# Reading a Helical Minibinder Against a Ferredoxin-Type Domain

The target is a 2Fe-2S ferredoxin-type domain-containing protein from Nitrospirota.

Target sequence: MSKKKVSVTFQPQNIIAEGEEGDSILNIAIEHDIPLDHNCGGNCACTTCHVIVKKGMESLSGIDEDEEDMLDKAKDLTLTSRLGCQAHVYGDVIVEIPGK

Starting binder, a minibinder: SRERLIRELNELREEINRVIREILREESPSEEMRRYMRFLLRDDEGSFEEFAIYQEELFNYIRRNGIDDEYTRKLIRLMRRFHHKFSLFKALQ

This is the structural model for those sequences.
């Protein structure tokens, strides 16, 4: 069976990137050559994959304590911030890459 | 399961308010911070939308003033969870 298709729109570039249900935001960004930093390789050990969710938060996997601990260290933190390596996509979302 | 989401949002509101009361009891927040906190503690059971707005105002105050301690980190984590759950609640309407 093929998985359901989902999309992540990356701002400020306004690039719509298609992925499969369950992909992380980071995985989708890498597959579409979108410049989302990931200095720790997606291991929840840095904040460089920090994204700000603008729309579709309900379509993302839940946040756990490991992600919360790392997010507390992010610059420009918001109430809708996630780590792109930990946020898995189950519907359409719009995110902003801070500092771009 | 709209009823479940309402129950969970109310539980998060109660948890957030419990942490706020701890801060008011155990810390010496500025008068301005106390004012933001009192909007969240209001007894009128305002809409979830109003509660989310007041959370953002308090959050912005906390970040603008560089406040970073264990109580405010716990509060911010609960606020983030509230906003996630509220997004799901709005999507069901």
């Amino acid at each position: 069976m093929s998985k359901k298709k989902v999309s992540v729109t990356f701002q400020p570039q306004n690039i719509i990137a298609e992925g499969e249900e369950g992909d992380s935001i980071l995985n989708i960004a890498i597959e579409h050559d979108i410049p989302l930093d990931h200095n720790c390789g997606g291991n929840c050990a840095c904040t460089t994959c920090h994204v700000i969710v603008k729309k579709g938060m309900e379509s993302l996997s839940g946040i756990d304590e490991d992600e919360e601990d790392m997010l507390d260290k992010a610059k420009d933190l918001t109430l809708t911030s996630r780590l792109g390596c930990q946020a898995h996509v189950y519907g359409d979302v719009i995110v902003e890459i801070p500092g771009k | 399961s709209r009823e479940r989401l309402i129950r969970e949002l109310n539980e998060l509101r109660e948890e957030i308010n419990r942490v706020i009361r701890e801060i008011l009891r155990e810390e010496s927040p500025s008068e301005e911070m106390r004012r933001y906190m009192r909007f969240l503690l209001r007894d009128d059971e305002g809409s979830f939308e109003e509660f989310a707005i007041y959370q953002e105002e308090l959050f912005n105050y906390i970040r603008r003033n560089g406040i970073d301690d264990e109580y405010t980190r716990k509060l911010i984590r609960l606020m983030r969870r509230f906003h996630h759950k509220f997004s799901l609640f709005k999507a069901l309407q």

Structures and effects alike are computed, not measured: each effect comes from comparing how a structure prediction model rates the interfaces.

## The end of helix 4, near the target's M57 and E58

The starting design is the first reference. What happens when its helix 4 takes H84F and L88H together?

The pair is favored by the calculation, and this candidate becomes the reference. H84 hydrogen-bonded to the backbone of the target's M57 and L60 and packed on M57; F84 gives up those bonds and packs on M57, S61 and G62. L88 only packed on the target's E58, whereas H88 also hydrogen-bonds to its backbone. A likely reason is that an aromatic ring suits M57 while a polar side chain suits E58. The binder's F59 and R63 lose packing on L77, so the gain has a cost.

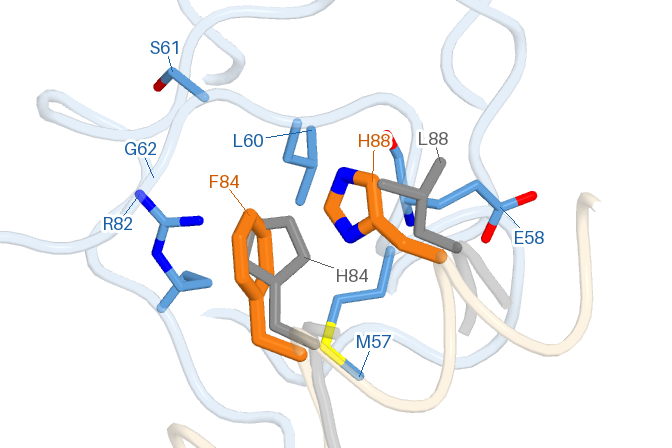
H84F and L88H with the target's M57, E58, L60, S61, G62 and R82; the old side chains are gray, the new ones orange and the target's residues blue. Only one of the repeated predictions is pictured each time, with dashes for its possible hydrogen bonds; the text counts only contacts that most of the models share.

## Helix 3 and the middle of helix 4, along the target's D76 to L79 and E68

Next come F59L and R63V on helix 3, with R81Y on helix 4. How does this candidate compare?

It ranks higher and is carried forward. L59 keeps the packing of F59 on the target's T78 and L79, and V63 touches D76 and L77 as lightly as R63 did. Y81 loses the salt bridge R81 made with the target's E68 and finds no lasting partner, though the binder's neighboring R80 now packs on E68. These contacts don't account for the improvement.

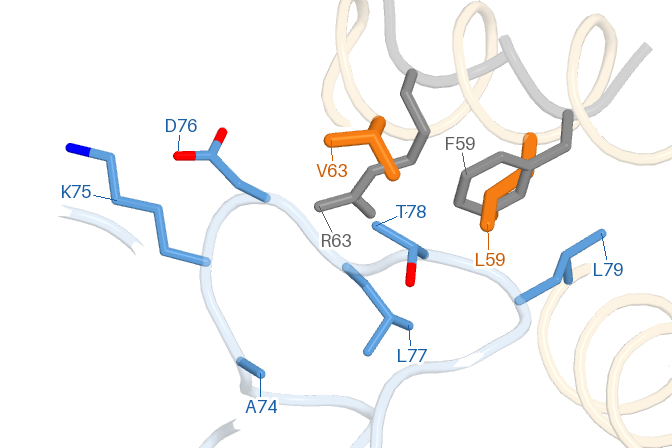
F59L and R63V with the target's A74, K75, D76, L77, T78 and L79.

Does the new reference accept V63Q, R80K and H83F?

This candidate is strongly disfavored by the calculation, so the reference stays. There, R80 forms a salt bridge with the target's E68 and packs on E68 and L71, H83 packs on L79, and V63 lightly meets D76 and L77. With the three substitutions, the model no longer places the binder confidently, so no new contacts can be read. Lysine keeps the positive charge at position 80, so loss of charge cannot be the explanation, and the contacts offer no other.

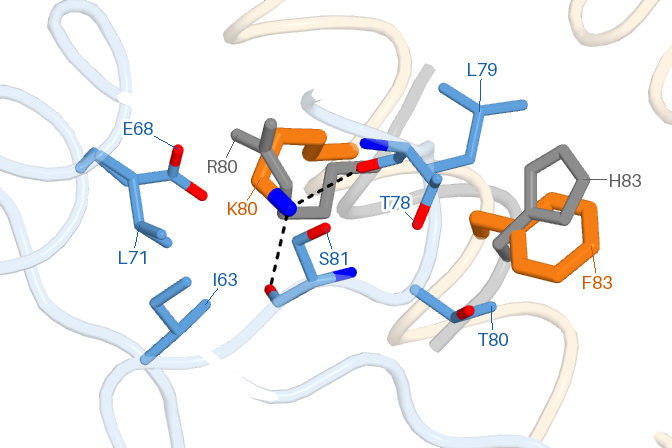
R80K and H83F with the target's I63, E68, L71, T78, L79, T80 and S81.

What if L59N, R80L and H83F are combined instead?

The candidate ranks far lower and is set aside. L59 had packed on the target's T78 and L79, R80 had paired with E68, and H83 had packed on L79; the prediction becomes too uncertain to show what replaces them. One plausible reason is that uncharged leucine cannot form the salt bridge to E68. H83F also appeared in the previous candidate, but neither test isolates it.

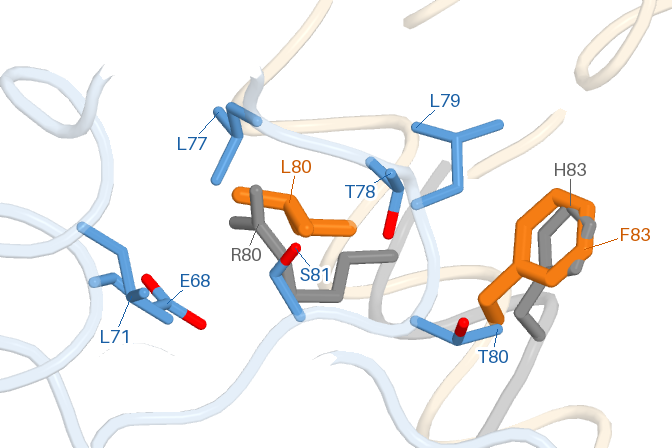
R80L and H83F with the target's E68, L71, L77, T78, L79, T80 and S81.

How does the reference respond to E56R, L59F and H83R?

A large loss of affinity is expected, and the reference is kept. E56 only grazes the target's L79, while L59 and H83 both pack on it. The candidate's own placement is unreliable, but charged arginines at 56 and 83 may be poorly suited to this nonpolar leucine. Phenylalanine at 59 was present in the starting design, so this result does not single it out.

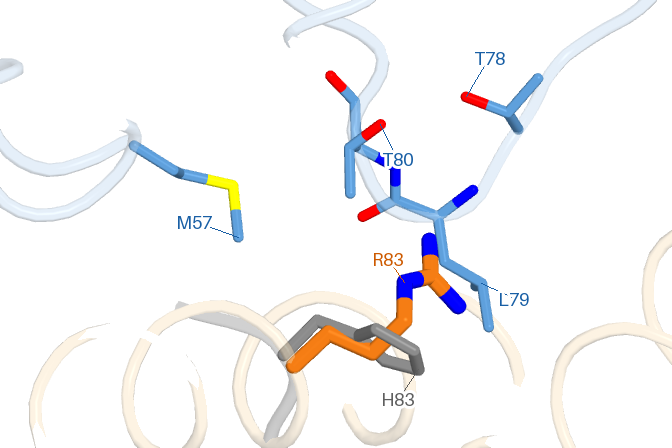
H83R, laid onto the earlier design's pose, with the target's M57, T78, L79 and T80.

## Helix 4 from R77 to A91, facing the target's acidic side chains

Can helix 4 carry R80T, H88N and A91R?

The calculation puts this candidate far below the reference, which remains in place. The substitutions affect R80's salt bridge with the target's E68, H88's hydrogen bond to the backbone of E58, and A91's packing on E58. No trustworthy arrangement emerges afterward. Threonine has no charge to offer E68, which may contribute, but the three effects cannot be separated.

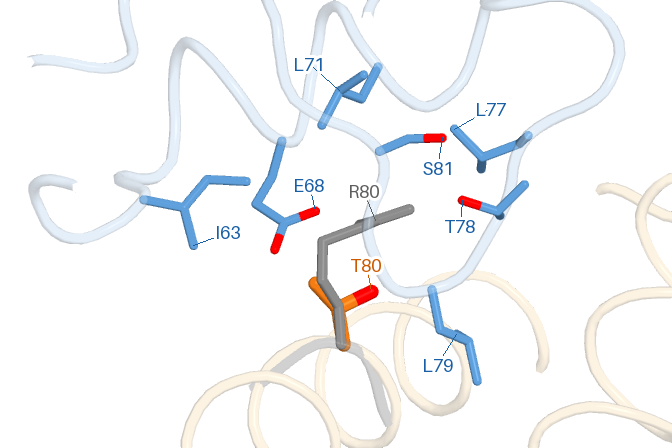
R80T, laid onto the earlier design's pose, with the target's I63, E68, L71, L77, T78, L79 and S81.

What do V63K on helix 3 and S87R on helix 4 do together?

They are expected to reduce affinity greatly, and the reference does not change. S87 packs on the target's M57 and hydrogen-bonds to both the backbone and side chain of E58; V63 lightly touches D76 and L77. The new pose is not dependable. Since both added charges are opposite to those of nearby acidic residues, repulsion is an unlikely cause; the much greater size of arginine at 87 may be a better one.

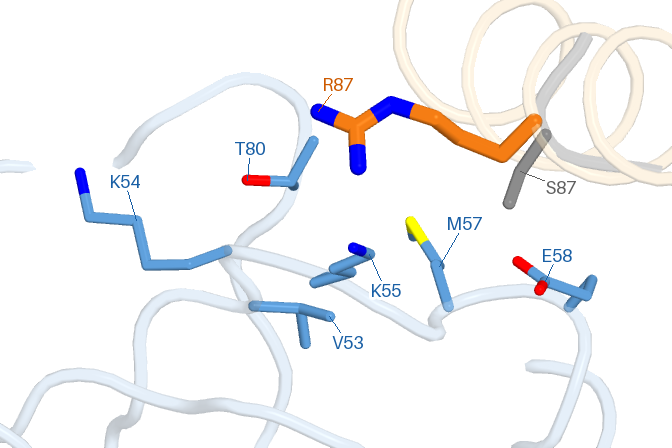
S87R with the target's V53, K54, K55, M57, E58 and T80.

And if two arginines are replaced, through R77L and R80S?

The candidate ranks far lower, leaving the reference as it was. R77 forms salt bridges with the target's E65, D69 and D72 and packs on E68, while R80 pairs with E68. Both substitutions remove positive charge facing this acidic patch, a probable reason for the loss, although the model settles on no clear replacement interface.

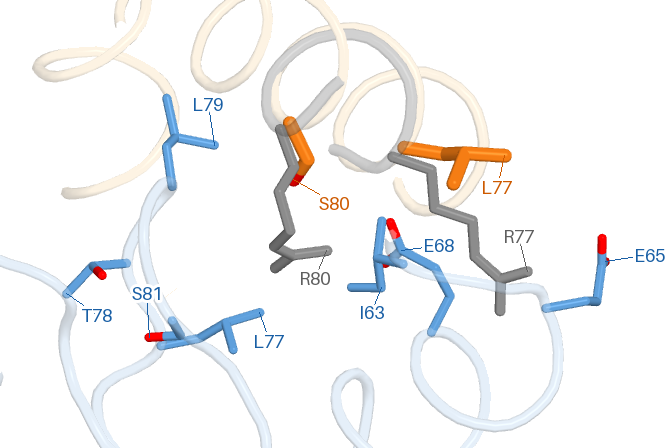
R77L and R80S, laid onto the earlier design's pose, with the target's I63, E65, E68, L77, T78, L79 and S81.

## Around the target's L79 and M57

Now consider Y36L on helix 2, Q55M on helix 3 and H83Y on helix 4. Where does this candidate land?

It is favored by the calculation and becomes the reference. M55 packs on the target's L79, which Q55 only brushed, and Y83 extends H83's packing on L79 to M57 and T80. The binder's E56 also packs on L79, and V63 on D76 and L77. In exchange, M79 loses its packing on L79, and R80 its packing on E68 and L71. Nonpolar methionine and the larger aromatic tyrosine probably suit L79 better. Position 36 has no steady target contact before or after, so its part is unclear.

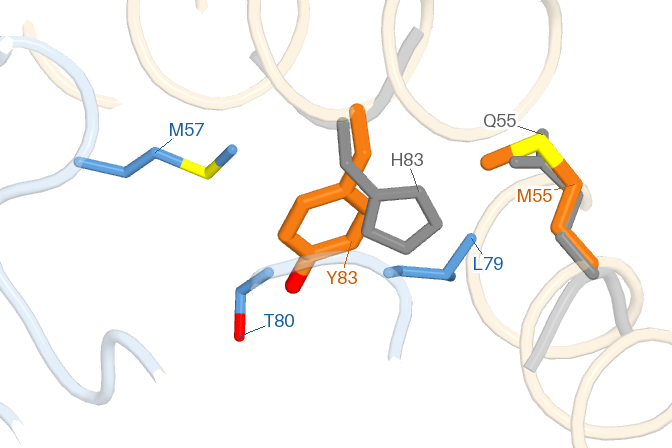
H83Y and Q55M with the target's M57, L79 and T80.

Would the new reference tolerate Y83D with F84I?

No: affinity is expected to fall sharply, and the reference holds. Y83 packs on the target's M57, L79 and T80, and F84 on M57 and G62. The altered interface cannot be resolved with confidence. A charged aspartate in place of an aromatic ring is a likely mismatch for M57 and L79, though F84I may also matter.

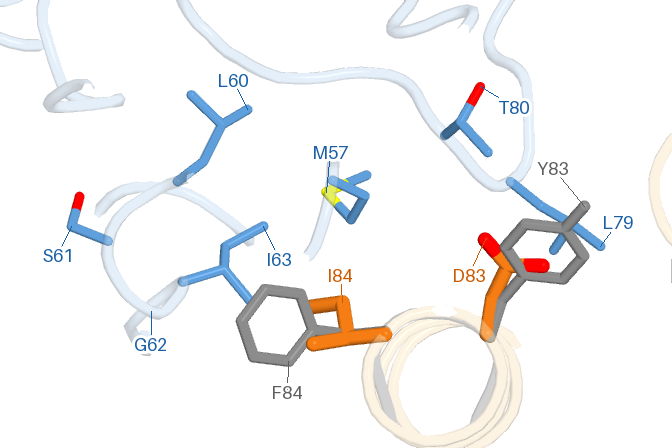
F84I and Y83D with the target's M57, L60, S61, G62, I63, L79 and T80.

## Helix 3 and helix 4 together, from the target's L77 to S81

What follows from V63N and S87N?

This candidate is heavily disfavored by the calculation and goes no further. N63 gains a hydrogen bond to the backbone of the target's L77 and still packs on D76, but loses V63's packing on L77. N87 only skims M57 and E58, where S87 had packed on M57. The binder's R80 also loses a hydrogen bond to the backbone of L79. Polar asparagine may simply be a poorer partner for L77 than valine.

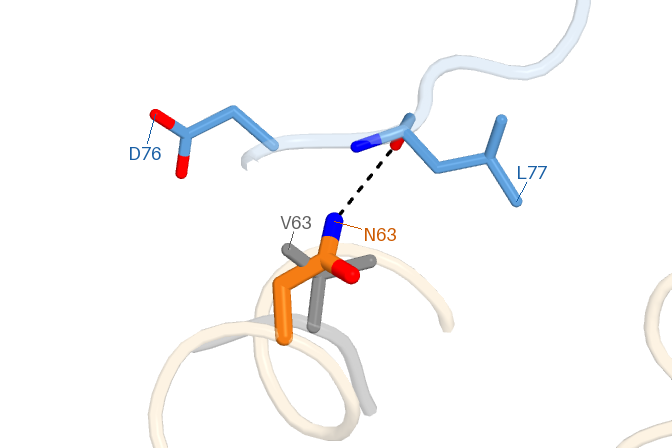
V63N with the target's D76 and L77.

How does the candidate with L59A, I76H and H88I fare?

It ranks lower, by a plain rather than a large margin, and the reference is retained. A59 keeps L59's packing on the target's L79 but loses T78. H76 adds packing on L77, T78 and L79, while I88 keeps only the packing on E58, not H88's hydrogen bond to its backbone. R80 gains a salt bridge with D72 but loses its hydrogen bonds to the backbone of T78, L79 and S81. Alanine's small size and isoleucine's lack of polarity fit these losses.

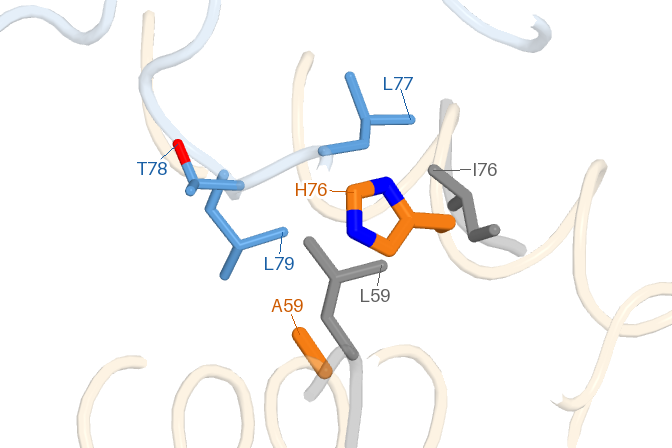
L59A and I76H with the target's L77, T78 and L79.

What is the combined effect of L59F, I76L and F84V?

The candidate falls far below the reference, which stands. F59 adds L77 to the packing on the target's T78 and L79, but V84 keeps M57 and loses G62, perhaps because valine is smaller than phenylalanine. L76 loses a slight touch on L77, and V63 loses its packing there. R80 trades hydrogen bonds to the backbone of T78 and L79 for a salt bridge with D72, and Y81 packs on I63.

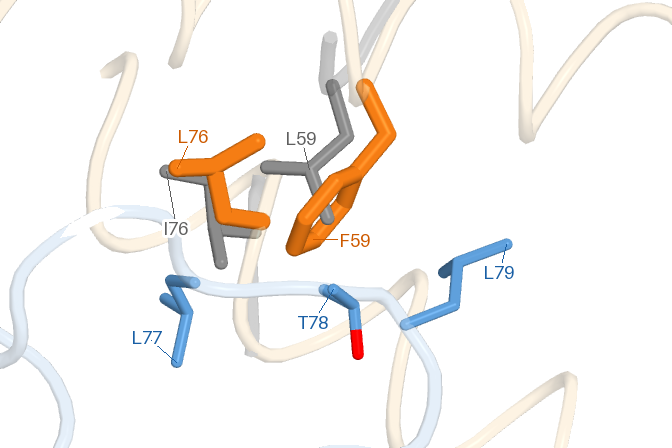
L59F and I76L with the target's L77, T78 and L79.

Can I76F, M79F and H88K improve helix 4?

They are expected to reduce affinity by a wide margin, so the reference remains. Yet F76 packs on the target's L77 and T78, F79 packs on L79, and K88 preserves both H88's packing on E58 and its hydrogen bond to the E58 backbone. Y81 also gains packing on I63 and E68. Against this, V63 loses L77, and R80 gains a salt bridge with D72 but loses hydrogen bonds to the backbone of T78 and L79. The bulk of the added rings may disturb these neighbors.

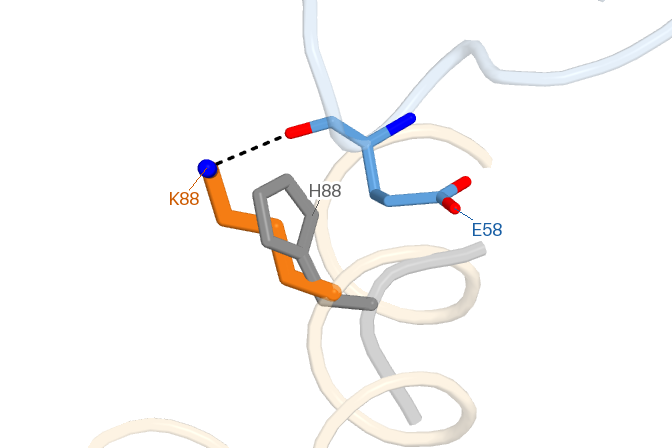
H88K with the target's E58.

What changes with I76L and Y83H?

The candidate ranks much lower and is not adopted. H83 retains packing on the target's L79 and T80 but loses M57, plausibly because histidine is smaller and more polar than tyrosine. L76 loses its faint contact with L77. Although M79 now packs on L79, R80 loses its hydrogen bonds to the backbone of T78, L79 and S81.

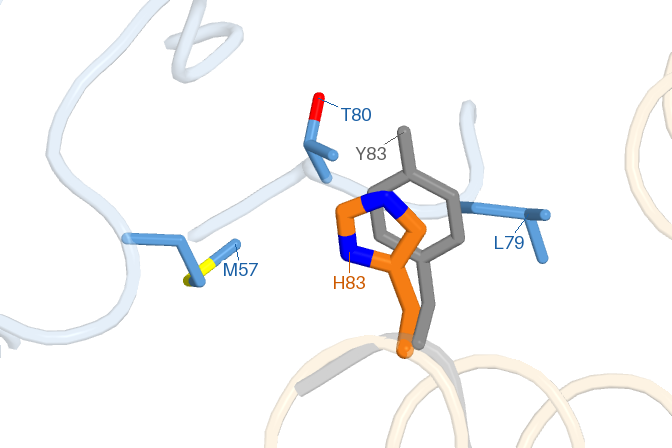
Y83H with the target's M57, L79 and T80.

If a larger ring is placed at 83, through Y83W alongside L59I and M79L, what results?

A severe drop results in the calculation, and the reference is unchanged. W83 packs on the target's L79 and T80 but not M57; tryptophan's extra size may fit less well. I59 keeps the packing on T78 and L79, L79 of the binder touches the target's L79 as lightly as M79 did, and F84 gains S61. The unchanged contacts give no sign of what the other two substitutions contribute.

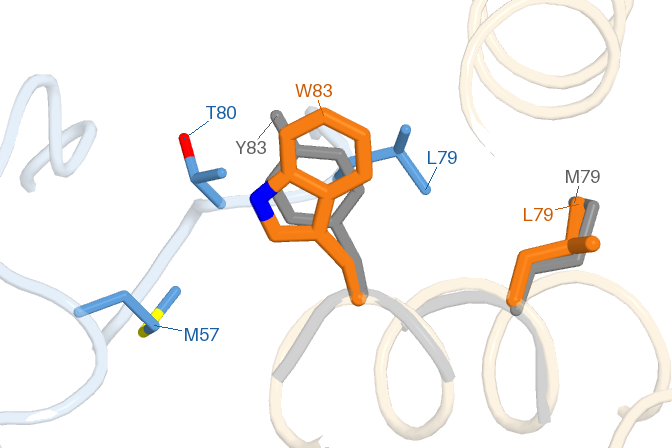
Y83W and M79L with the target's M57, L79 and T80.

Finally, how do E56Q, L59F and S87E behave together?

The candidate is disfavored, plainly but not drastically, and the reference is kept. Q56 still packs on the target's L79, and F59 adds L77 to T78 and L79. E87 keeps S87's packing on M57 but brings a negative charge close to E58, so repulsion is a reasonable explanation. V63 loses its packing on L77, while Y81 gains packing on E68.

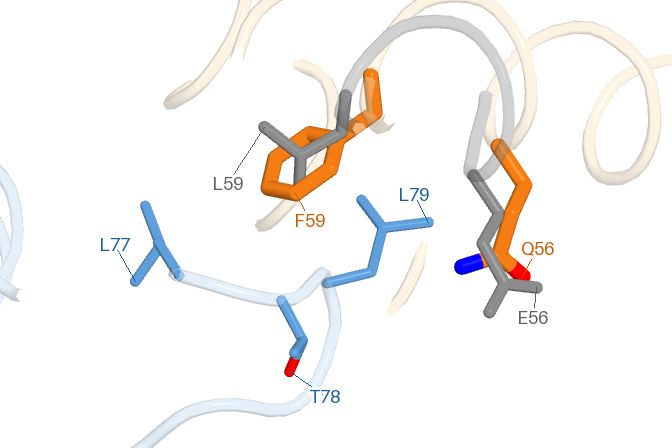
L59F and E56Q with the target's L77, T78 and L79.

## The complete interface

The best design is the reference formed with Y36L, Q55M and H83Y, which also carries F59L, R63V, R81Y, H84F and L88H. It ranks far higher than the starting design, and its interface is confidently modelled.

Final binder: SRERLIRELNELREEINRVIREILREESPSEEMRRLMRFLLRDDEGSFEEFAIYMEELLNYIVRNGIDDEYTRKLIRLMRYFYFKFSHFKALQ

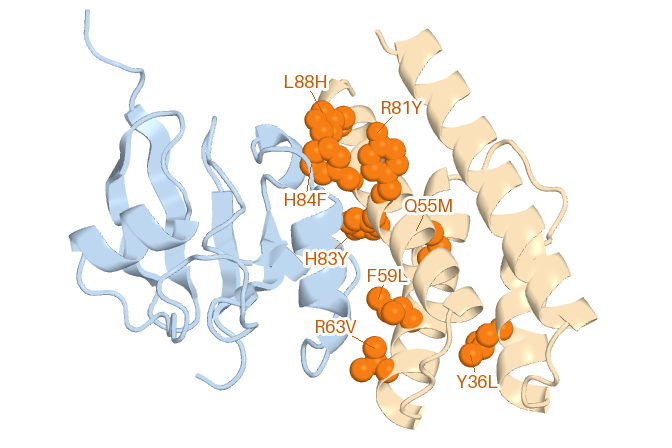
The whole final complex, with the target pale blue, the binder pale orange, and the side chains that differ from the start as orange spheres.

## What this target wants from a binder

The predictions favor a nonpolar surface on helix 3 facing the target's L77, T78 and L79: M55, L59 and V63. At 63, polar or charged replacements all fall in poorer candidates. At 59, phenylalanine can gain contacts without a better ranking, so more packing is not enough.

On helix 4, they favor positive charge toward the target's acidic patch. R77 and R80 pair with E68, D69 and D72, and R80 also hydrogen-bonds to the backbone of T78, L79 and S81. Every replacement tried at 80, even lysine, accompanies a large loss, though never alone.

Farther along, aromatic Y83 and F84 suit M57 and its surroundings. Histidine or tryptophan at 83 loses M57, and the smaller valine at 84 loses G62. Near E58, small S87, polar H88 and small A91 are favored; a negative charge at 87 is best avoided, and bulky arginine at 87 or 91 appears only in much poorer candidates.

Because the substitutions were always tested in groups, these are preferences for each position, not proven individual effects.